Changes to an antibody Fv against a LAGLIDADG endonuclease

The target was a LAGLIDADG endonuclease from Bacillaceae.

Target sequence: MITIERVSKVLNHFNIAFTENAVIGLLATWILEKSPRIENGYYSRNTKYGYSVNVDSLMNFLLNRGFTEKEIKEIISA

Starting Fv, numbered sequentially along each chain: VH: QVQLVQSGAEVKKPGSSVKVSCEASGVTSSNNVISWVRQAPGQGLEWMGGILQIFQIANYAQKFQGRVTITADGLTSTVYMELSRLRSEDTAVYFCARPLQLDGYISFPFDIWGQGTMVTVSA VL: DIQMTQSPSSLSASVGDRVTITCRASQSVSIDLNWYQQKPGKAPSLLIFSADDLASGVPSRFSGSGSGTDFTLTISSLQPEDFATYYCQQEDRSPPTFGQGTKVEIK

Backbone model:
């Protein structure tokens, strides 16, 4: 799982998107997918840091744009 | 503030295509997402797909995959939905809608809607 | 696809009545549940998002509750302008899907 903030930095590295708003647009179109929310007494309500992006959807998005799995993994782990 | 204005009603024959436009007016937002939702007469609402204009990338509901194409004019605030191989079951009002997109929110309800475009498919 | 089922399909009520509409998802949608109002010949309008958050400009007589699979829209005191059809919609996973609607009619 990966935060919206982190996704924006990853996409910025690849010169695709420069803002968290762009990542929100990718989620709002279902091009990127939300991660399952954490259940419990804690909130999984709509905070920008309380919700995660499905990392496999990010990987697929970047692969479809011509980047290699190796490149993508290096940036995600940095 | 933002208004979505759609093209006028259309009457089409089975087997043809329709292209409906949706133009944003008023204060433009930085993030240009438009979804298409249709409603058959007396029926509920059905999401068809959406587009993120900045990337010119669309996503479609599986039911419509292969028949629907959503595009955007790179120079204007206009989005188009084209539905091909029309059948009588495609008779519906077609809405464009803008999802809510606020910082700190991971909720994308359809906040602003176009007025709807009636498409009638009949022999 | 996640099926959304509303109850009842229609109801008749008087001005001032408390109205409750339920929505059930075929699998958990967390709190990713929205409610819309639609009047004849008009586009839907957003009432509630994230299960219980009121949209801008929506009167406080509207409230939402629930999580997981079972959700409720409540109108605490029905007004003449509330006679409409109401739809729930999940946005937990693609594709977003809507309930079949609940028509609220004047008695």
């Amino acid at each position: 799982m990966i935060t919206i903030e982190r996704v924006s930095k990853v996409l910025n590295h690849f010169n695709i998107a420069f803002t968290e708003n762009a990542v929100i647009g990718l989620l709002a179109t279902w091009i990127l997918e939300k991660s399952p929310r954490i259940e419990n007494g804690y909130y999984s309500r709509n905070t920008k840091y309380g919700y995660s992006v499905n990392v496999d959807s990010l990987m697929n998005f970047l692969l479809n744009r011509g980047f290699t799995e190796k490149e993508i993994k290096e940036i995600i782990s940095a | 503030q933002v208004q979505l204005v759609q093209s006028g009603a259309e009457v089409k024959k089975p087997g043809s295509s329709v292209k409906v436009s949706c133009e944003a007016s008023g204060v433009t937002s930085s993030n240009n997402v438009i979804s298409w939702v249709r409603q058959a007469p007396g029926q509920g609402l059905e999401w068809m797909g959406g587009i993120l204009q900045i990337f010119q990338i669309a996503n479609y509901a599986q039911k419509f995959q292969g028949r629907v194409t959503i595009t955007a004019d790179g120079l204007t605030s206009t989005v188009y939905m084209e539905l091909s191989r029309l059948r009588s079951e495609d008779t519906a009002v077609y809405f464009c809608a803008r999802p809510l997109q606020l910082d700190g929110y991971i909720s994308f309800p359809f906040d602003i809607w176009g007025q709807g475009t009636m498409v009638t498919v009949s022999a | 696809d996640i099926q959304m089922t509303q109850s009842p399909s229609s109801l008749s009520a008087s001005v001032g009545d408390r109205v409750t509409i339920t929505c059930r998802a075929s699998q958990s949608v967390s709190i990713d549940l929205n409610w819309y109002q639609q009047k004849p010949g008009k586009a839907p309008s957003l009432l509630i998002f994230s299960a219980d958050d009121l949209a801008s400009g929506v009167p406080s007589r509207f409230s939402g509750s629930g999580s997981g699979t079972d959700f409720t829209l409540t109108i605490s005191s029905l007004q003449p302008e509330d006679f409409a059809t109401y739809y729930c919609q999940q946005e937990d996973r693609s594709p977003p899907t809507f309930g079949q609607g609940t028509k609220v009619e004047i008695k």

All complexes were modeled, and the binding outcomes drawn from them were predictions rather than measurements.

The first variant was heavy L52→M, in CDR-H2, where leucine lay against target G25 and L26. It scored level with the starting design, which remained the baseline. Methionine kept both contacts and reached target A22, suggesting that either hydrophobic side chain could cover this stretch of helix.

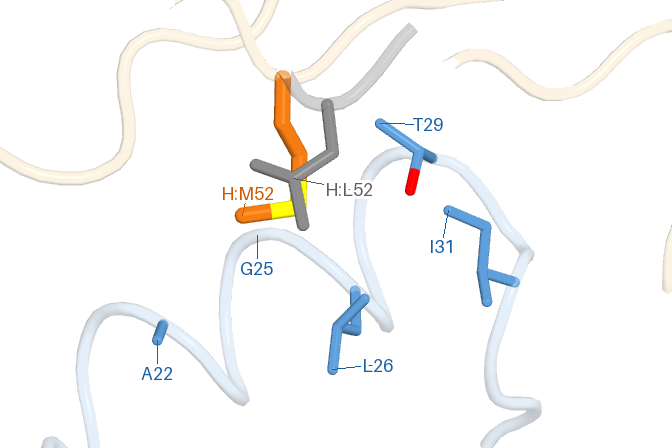
Heavy L52→M, with the old side chain gray, the new one orange, and target residues including A22, G25 and L26 blue. These views use one predicted model apiece and draw its polar contacts as dashes; the text goes by what most predictions agree on, which may be fewer bonds.

Next came heavy G104→F + heavy Y105→M + light S30→R. In CDR-H3, the glycine shared a backbone hydrogen bond with target T47 and the tyrosine touched N46; the CDR-L1 serine had no steady partner. Predicted affinity was essentially unchanged. The backbone bond moved to target K48, methionine made only faint contact, and arginine met target P36 and Y43. Gains and losses may have canceled.

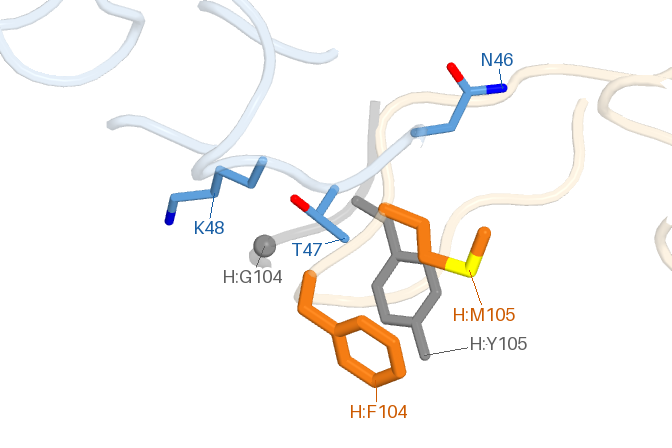
Heavy G104→F + heavy Y105→M beside target N46, T47 and K48.

Light S94→T altered a CDR-L3 serine resting on target W30. The calculation showed no preference. Threonine rested on the same tryptophan, its extra methyl apparently adding little.

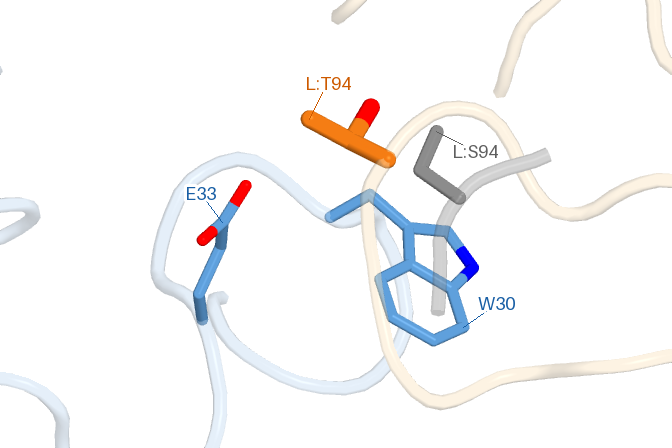
Light S94→T with target W30 and E33.

Light S94→G removed that side chain from beside target W30. This change was expected to enhance affinity and entered the baseline. Glycine traded the tryptophan contact for a backbone hydrogen bond with target E33, while light D53 gained a salt bridge to target R45. Glycine's small size and flexibility probably allowed an approach that serine and threonine hindered.

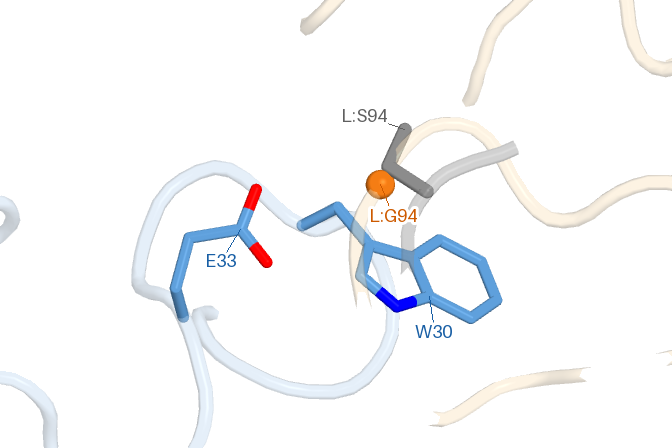
Light S94→G with target W30 and E33.

In heavy I57→M + heavy S107→L + light S30→Y, the original isoleucine touched target I31, the heavy serine grazed target K34, and the light serine now lay against target R37 and Y43. The variant outperformed the baseline in silico and replaced it. Methionine reached target F18 and F61, leucine met R45, and tyrosine covered P36 and Y43. Flexible methionine suits aromatic neighbors, and broader nonpolar packing plausibly helped, though no single change could be credited.

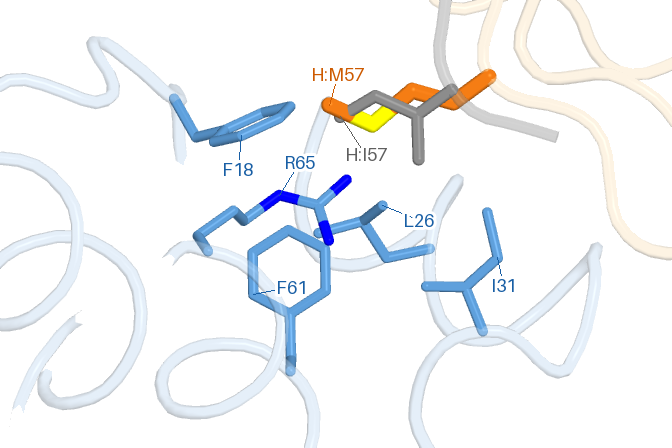
Heavy I57→M among target F18, I31 and F61.

Heavy L52→R + heavy L107→V + light D92→N replaced the leucine on target G25 and L26, the leucine on target R45, and an aspartate skimming target W30, E33 and K34. The combination was predicted to diminish binding sharply. Arginine retained the helix contacts, valine lost target R45, and asparagine stayed peripheral; light D32 also lost its salt bridge to target K34. A charge on a nonpolar patch may have compounded those losses.

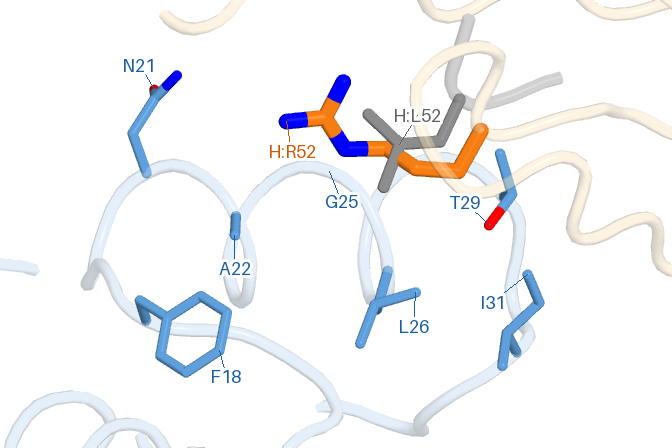
Heavy L52→R near target A22, G25 and L26.

Heavy G50→S added a side chain where CDR-H2 only brushed target T29. It scored about the same as the baseline and was set aside. Serine fitted against that threonine, but packing lost by CDR-H3 perhaps offset the gain.

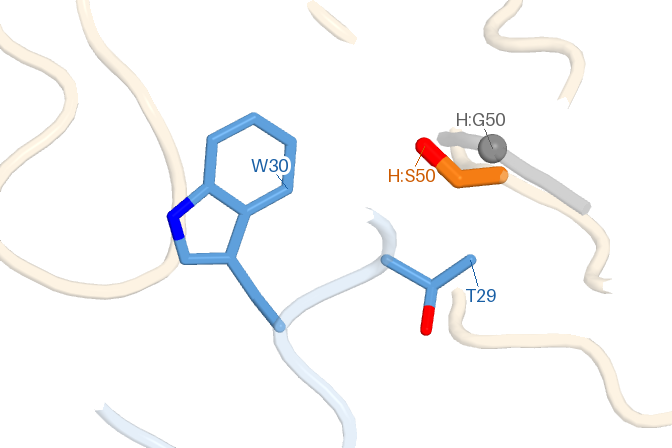
Heavy G50→S beside target T29 and W30.

Light P96→T exchanged a CDR-L3 proline lying on target W30. No clear change in affinity was predicted. Threonine preserved that contact, which seemed to matter more than the CDR-H3 contacts lost at target N46 and T47.

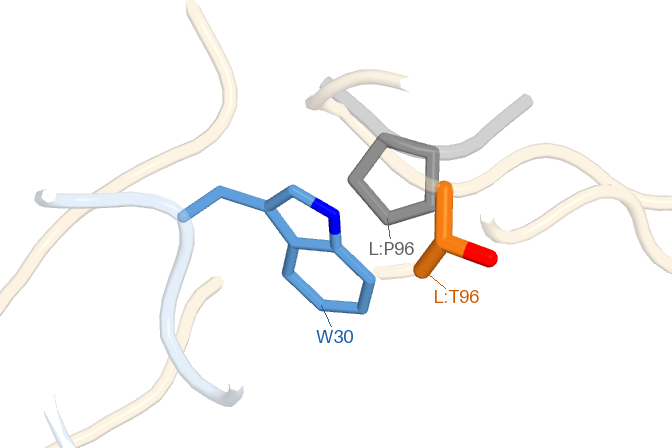
Light P96→T with target W30.

Heavy L102→Y enlarged a CDR-H3 residue that scarcely reached target I24. The variant was neither favored nor disfavored. Tyrosine found no lasting partner, so the position probably contributed little.

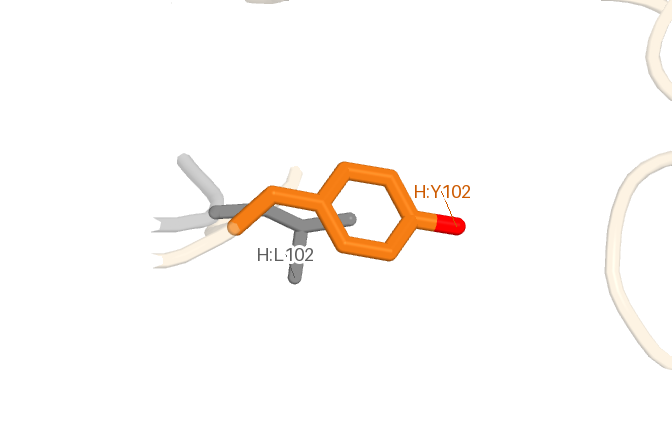
Heavy L102→Y, with no target residue near enough to draw.

Heavy L52→R + heavy L107→E + light G94→Y involved the leucines on target G25, L26 and R45, and the glycine bonded to target E33. This variant scored below the baseline. The pose shifted, and although arginine hydrogen-bonded to the backbone of target A22, glutamate had no stable contact and tyrosine exchanged the E33 bond for packing on W30. Both variants with heavy R52 had fared poorly, casting suspicion on it without isolating it.

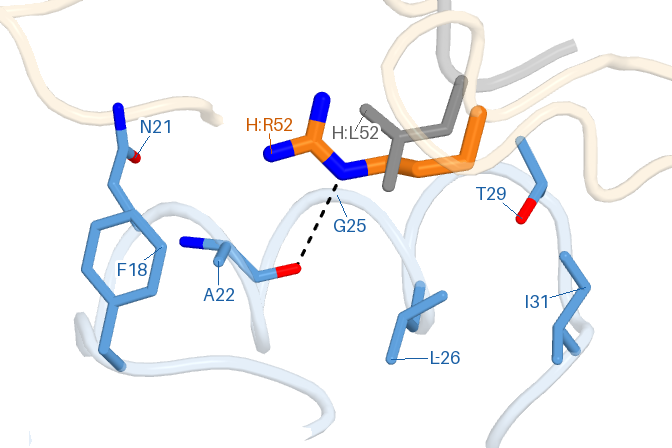
Heavy L52→R among target N21, A22, G25 and L26.

Light Y30→S + light D53→N + light D92→Q altered the tyrosine on target P36 and Y43, the aspartate paired with target R45, and the aspartate loosely bordering target E33 and K34. In silico it matched the baseline. Serine touched target R37, asparagine lost the salt bridge, and glutamine made only glancing contacts. Neither the ring nor that ion pair appeared essential in this pose.

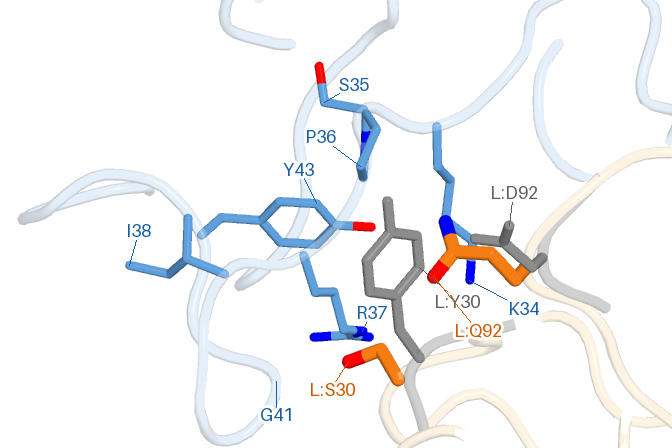
Light Y30→S + light D92→Q near target K34, P36, R37 and Y43.

Heavy A58→V + heavy L107→Y + light D92→S changed an alanine just reaching target I31, the leucine on target R45, and the same peripheral aspartate. Predicted binding held steady. Tyrosine took over the packing on target R45 while valine and serine stayed marginal, likely preserving what mattered.

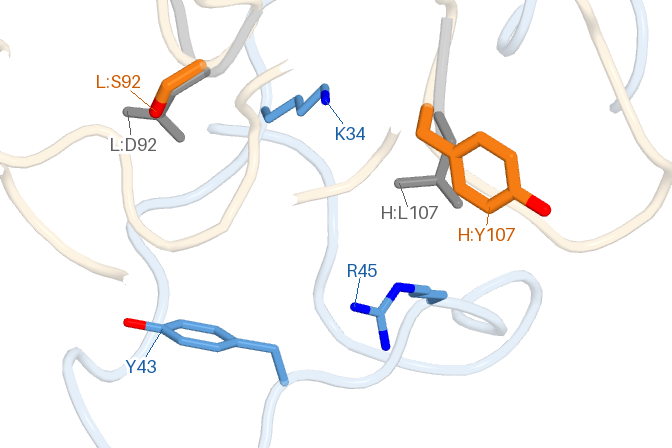
Heavy L107→Y + light D92→S with target K34, Y43 and R45.

Before heavy Y105→K + light E91→D + light P96→F, the tyrosine touched target N46, the glutamate paired with target K34, and both glutamate and proline lay on target W30. The variant scored on a par with the baseline. In a shifted pose, lysine grazed target N21, aspartate kept the salt bridge, and phenylalanine covered target A28 and W30. Retaining the charge pair and tryptophan packing may have explained the tolerance.

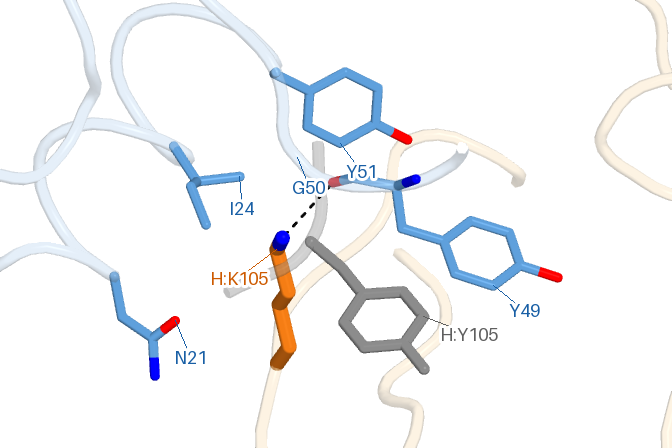
Heavy Y105→K near target N21, I24 and Y49, with the old binder laid onto the new pose.

Light P96→R again replaced the proline against target W30. It was disfavored by the calculation. Arginine hydrogen-bonded to the backbone of target A28, but both it and heavy W47 lost contact with target W30. Since threonine and phenylalanine had kept their hold on that ring, uncovering it was the likely cost.

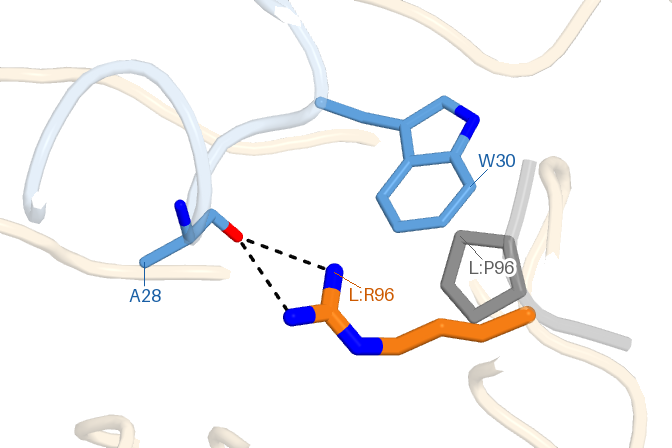
Light P96→R with target A28 and W30.

Heavy G50→S + heavy I54→M + heavy F55→L fell within CDR-H2, where glycine brushed target T29, isoleucine lacked a steady partner, and phenylalanine touched target F18 and A22. Predicted to boost binding, the variant became the baseline. Serine settled on target T29, methionine on A22 and leucine on L26. The pose shifted, giving heavy I106 a backbone hydrogen bond with target Y51 instead of K34, and bringing heavy L107 onto target Y49. Fuller coverage of the helix may have helped. The serine alone had been neutral, which pointed to the other changes or the combination.

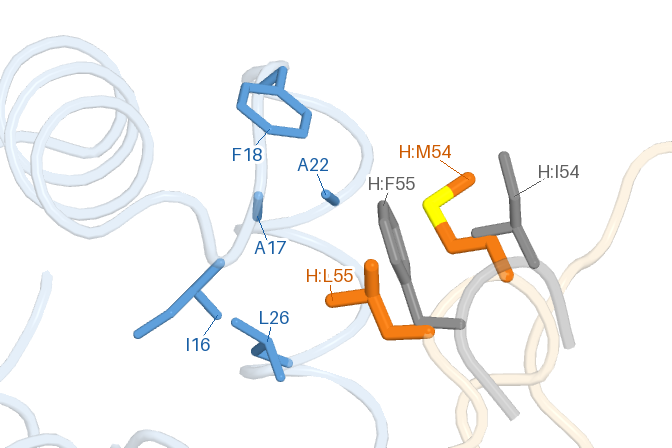
Heavy I54→M + heavy F55→L near target F18, A22 and L26.

Heavy L52→I + heavy F108→D + light D92→G replaced the leucine on target G25 and L26, a CDR-H3 ring nestled among target L27, A28, K34 and Y51, and the aspartate skirting target E33 and K34. The changes were expected to reduce affinity. The pose moved, with isoleucine touching target A22, G25 and T29, while the new aspartate and glycine had no steady contacts. Swapping a well-packed ring for a small charged group was the likeliest cause, though it was not tested alone.

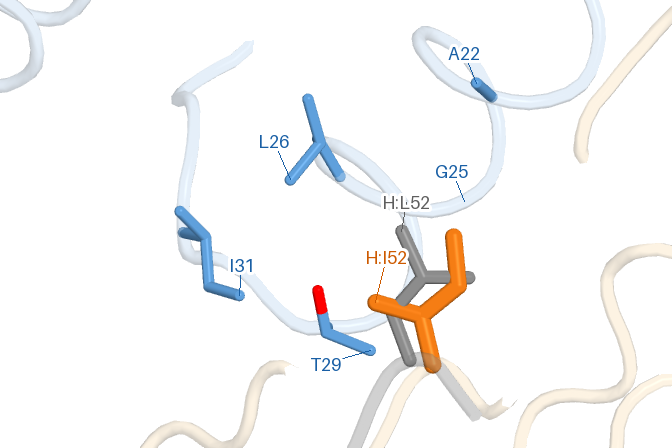
Heavy L52→I beside target A22, G25, L26 and T29.

The best design carried heavy G50→S + I54→M + F55→L + I57→M + S107→L and light S30→Y + S94→G. It scored far above the start, and its interface was modeled with confidence.

Final sequence: VH: QVQLVQSGAEVKKPGSSVKVSCEASGVTSSNNVISWVRQAPGQGLEWMGSILQMLQMANYAQKFQGRVTITADGLTSTVYMELSRLRSEDTAVYFCARPLQLDGYILFPFDIWGQGTMVTVSA VL: DIQMTQSPSSLSASVGDRVTITCRASQSVYIDLNWYQQKPGKAPSLLIFSADDLASGVPSRFSGSGSGTDFTLTISSLQPEDFATYYCQQEDRGPPTFGQGTKVEIK

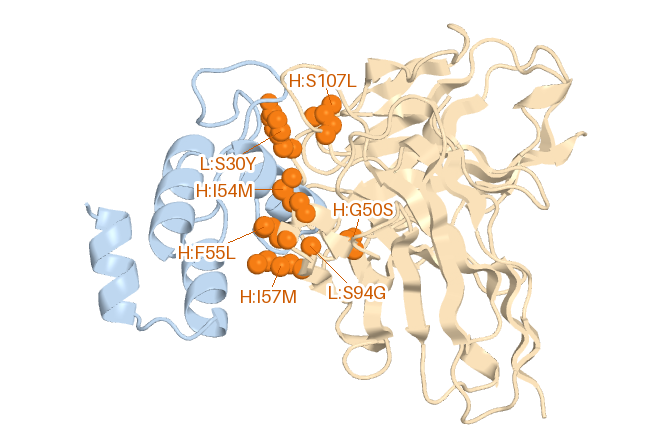
The final complex, with the target pale blue, the binder pale orange, and side chains differing from the start as orange spheres.

Overall, the predictions favored hydrophobic cover for the target helix from A22 to T29, supplied by heavy V33, L52, M54, L55, I106 and aromatic F108, with heavy M57 reaching target F61. Target W30 was best served by uncharged packing partners, namely heavy W47, heavy F110 and light P96. Glycine was preferred at light 94, beside target E33, and a bulky uncharged side chain suited heavy 107. Acidic residues met the target's basic ones: light D32 paired with target K34 and R37, and light D52 and D53 with target K48. The calculations argued against arginine at light 96 and, less certainly because other changes came along, against arginine at heavy 52 or aspartate at heavy 108.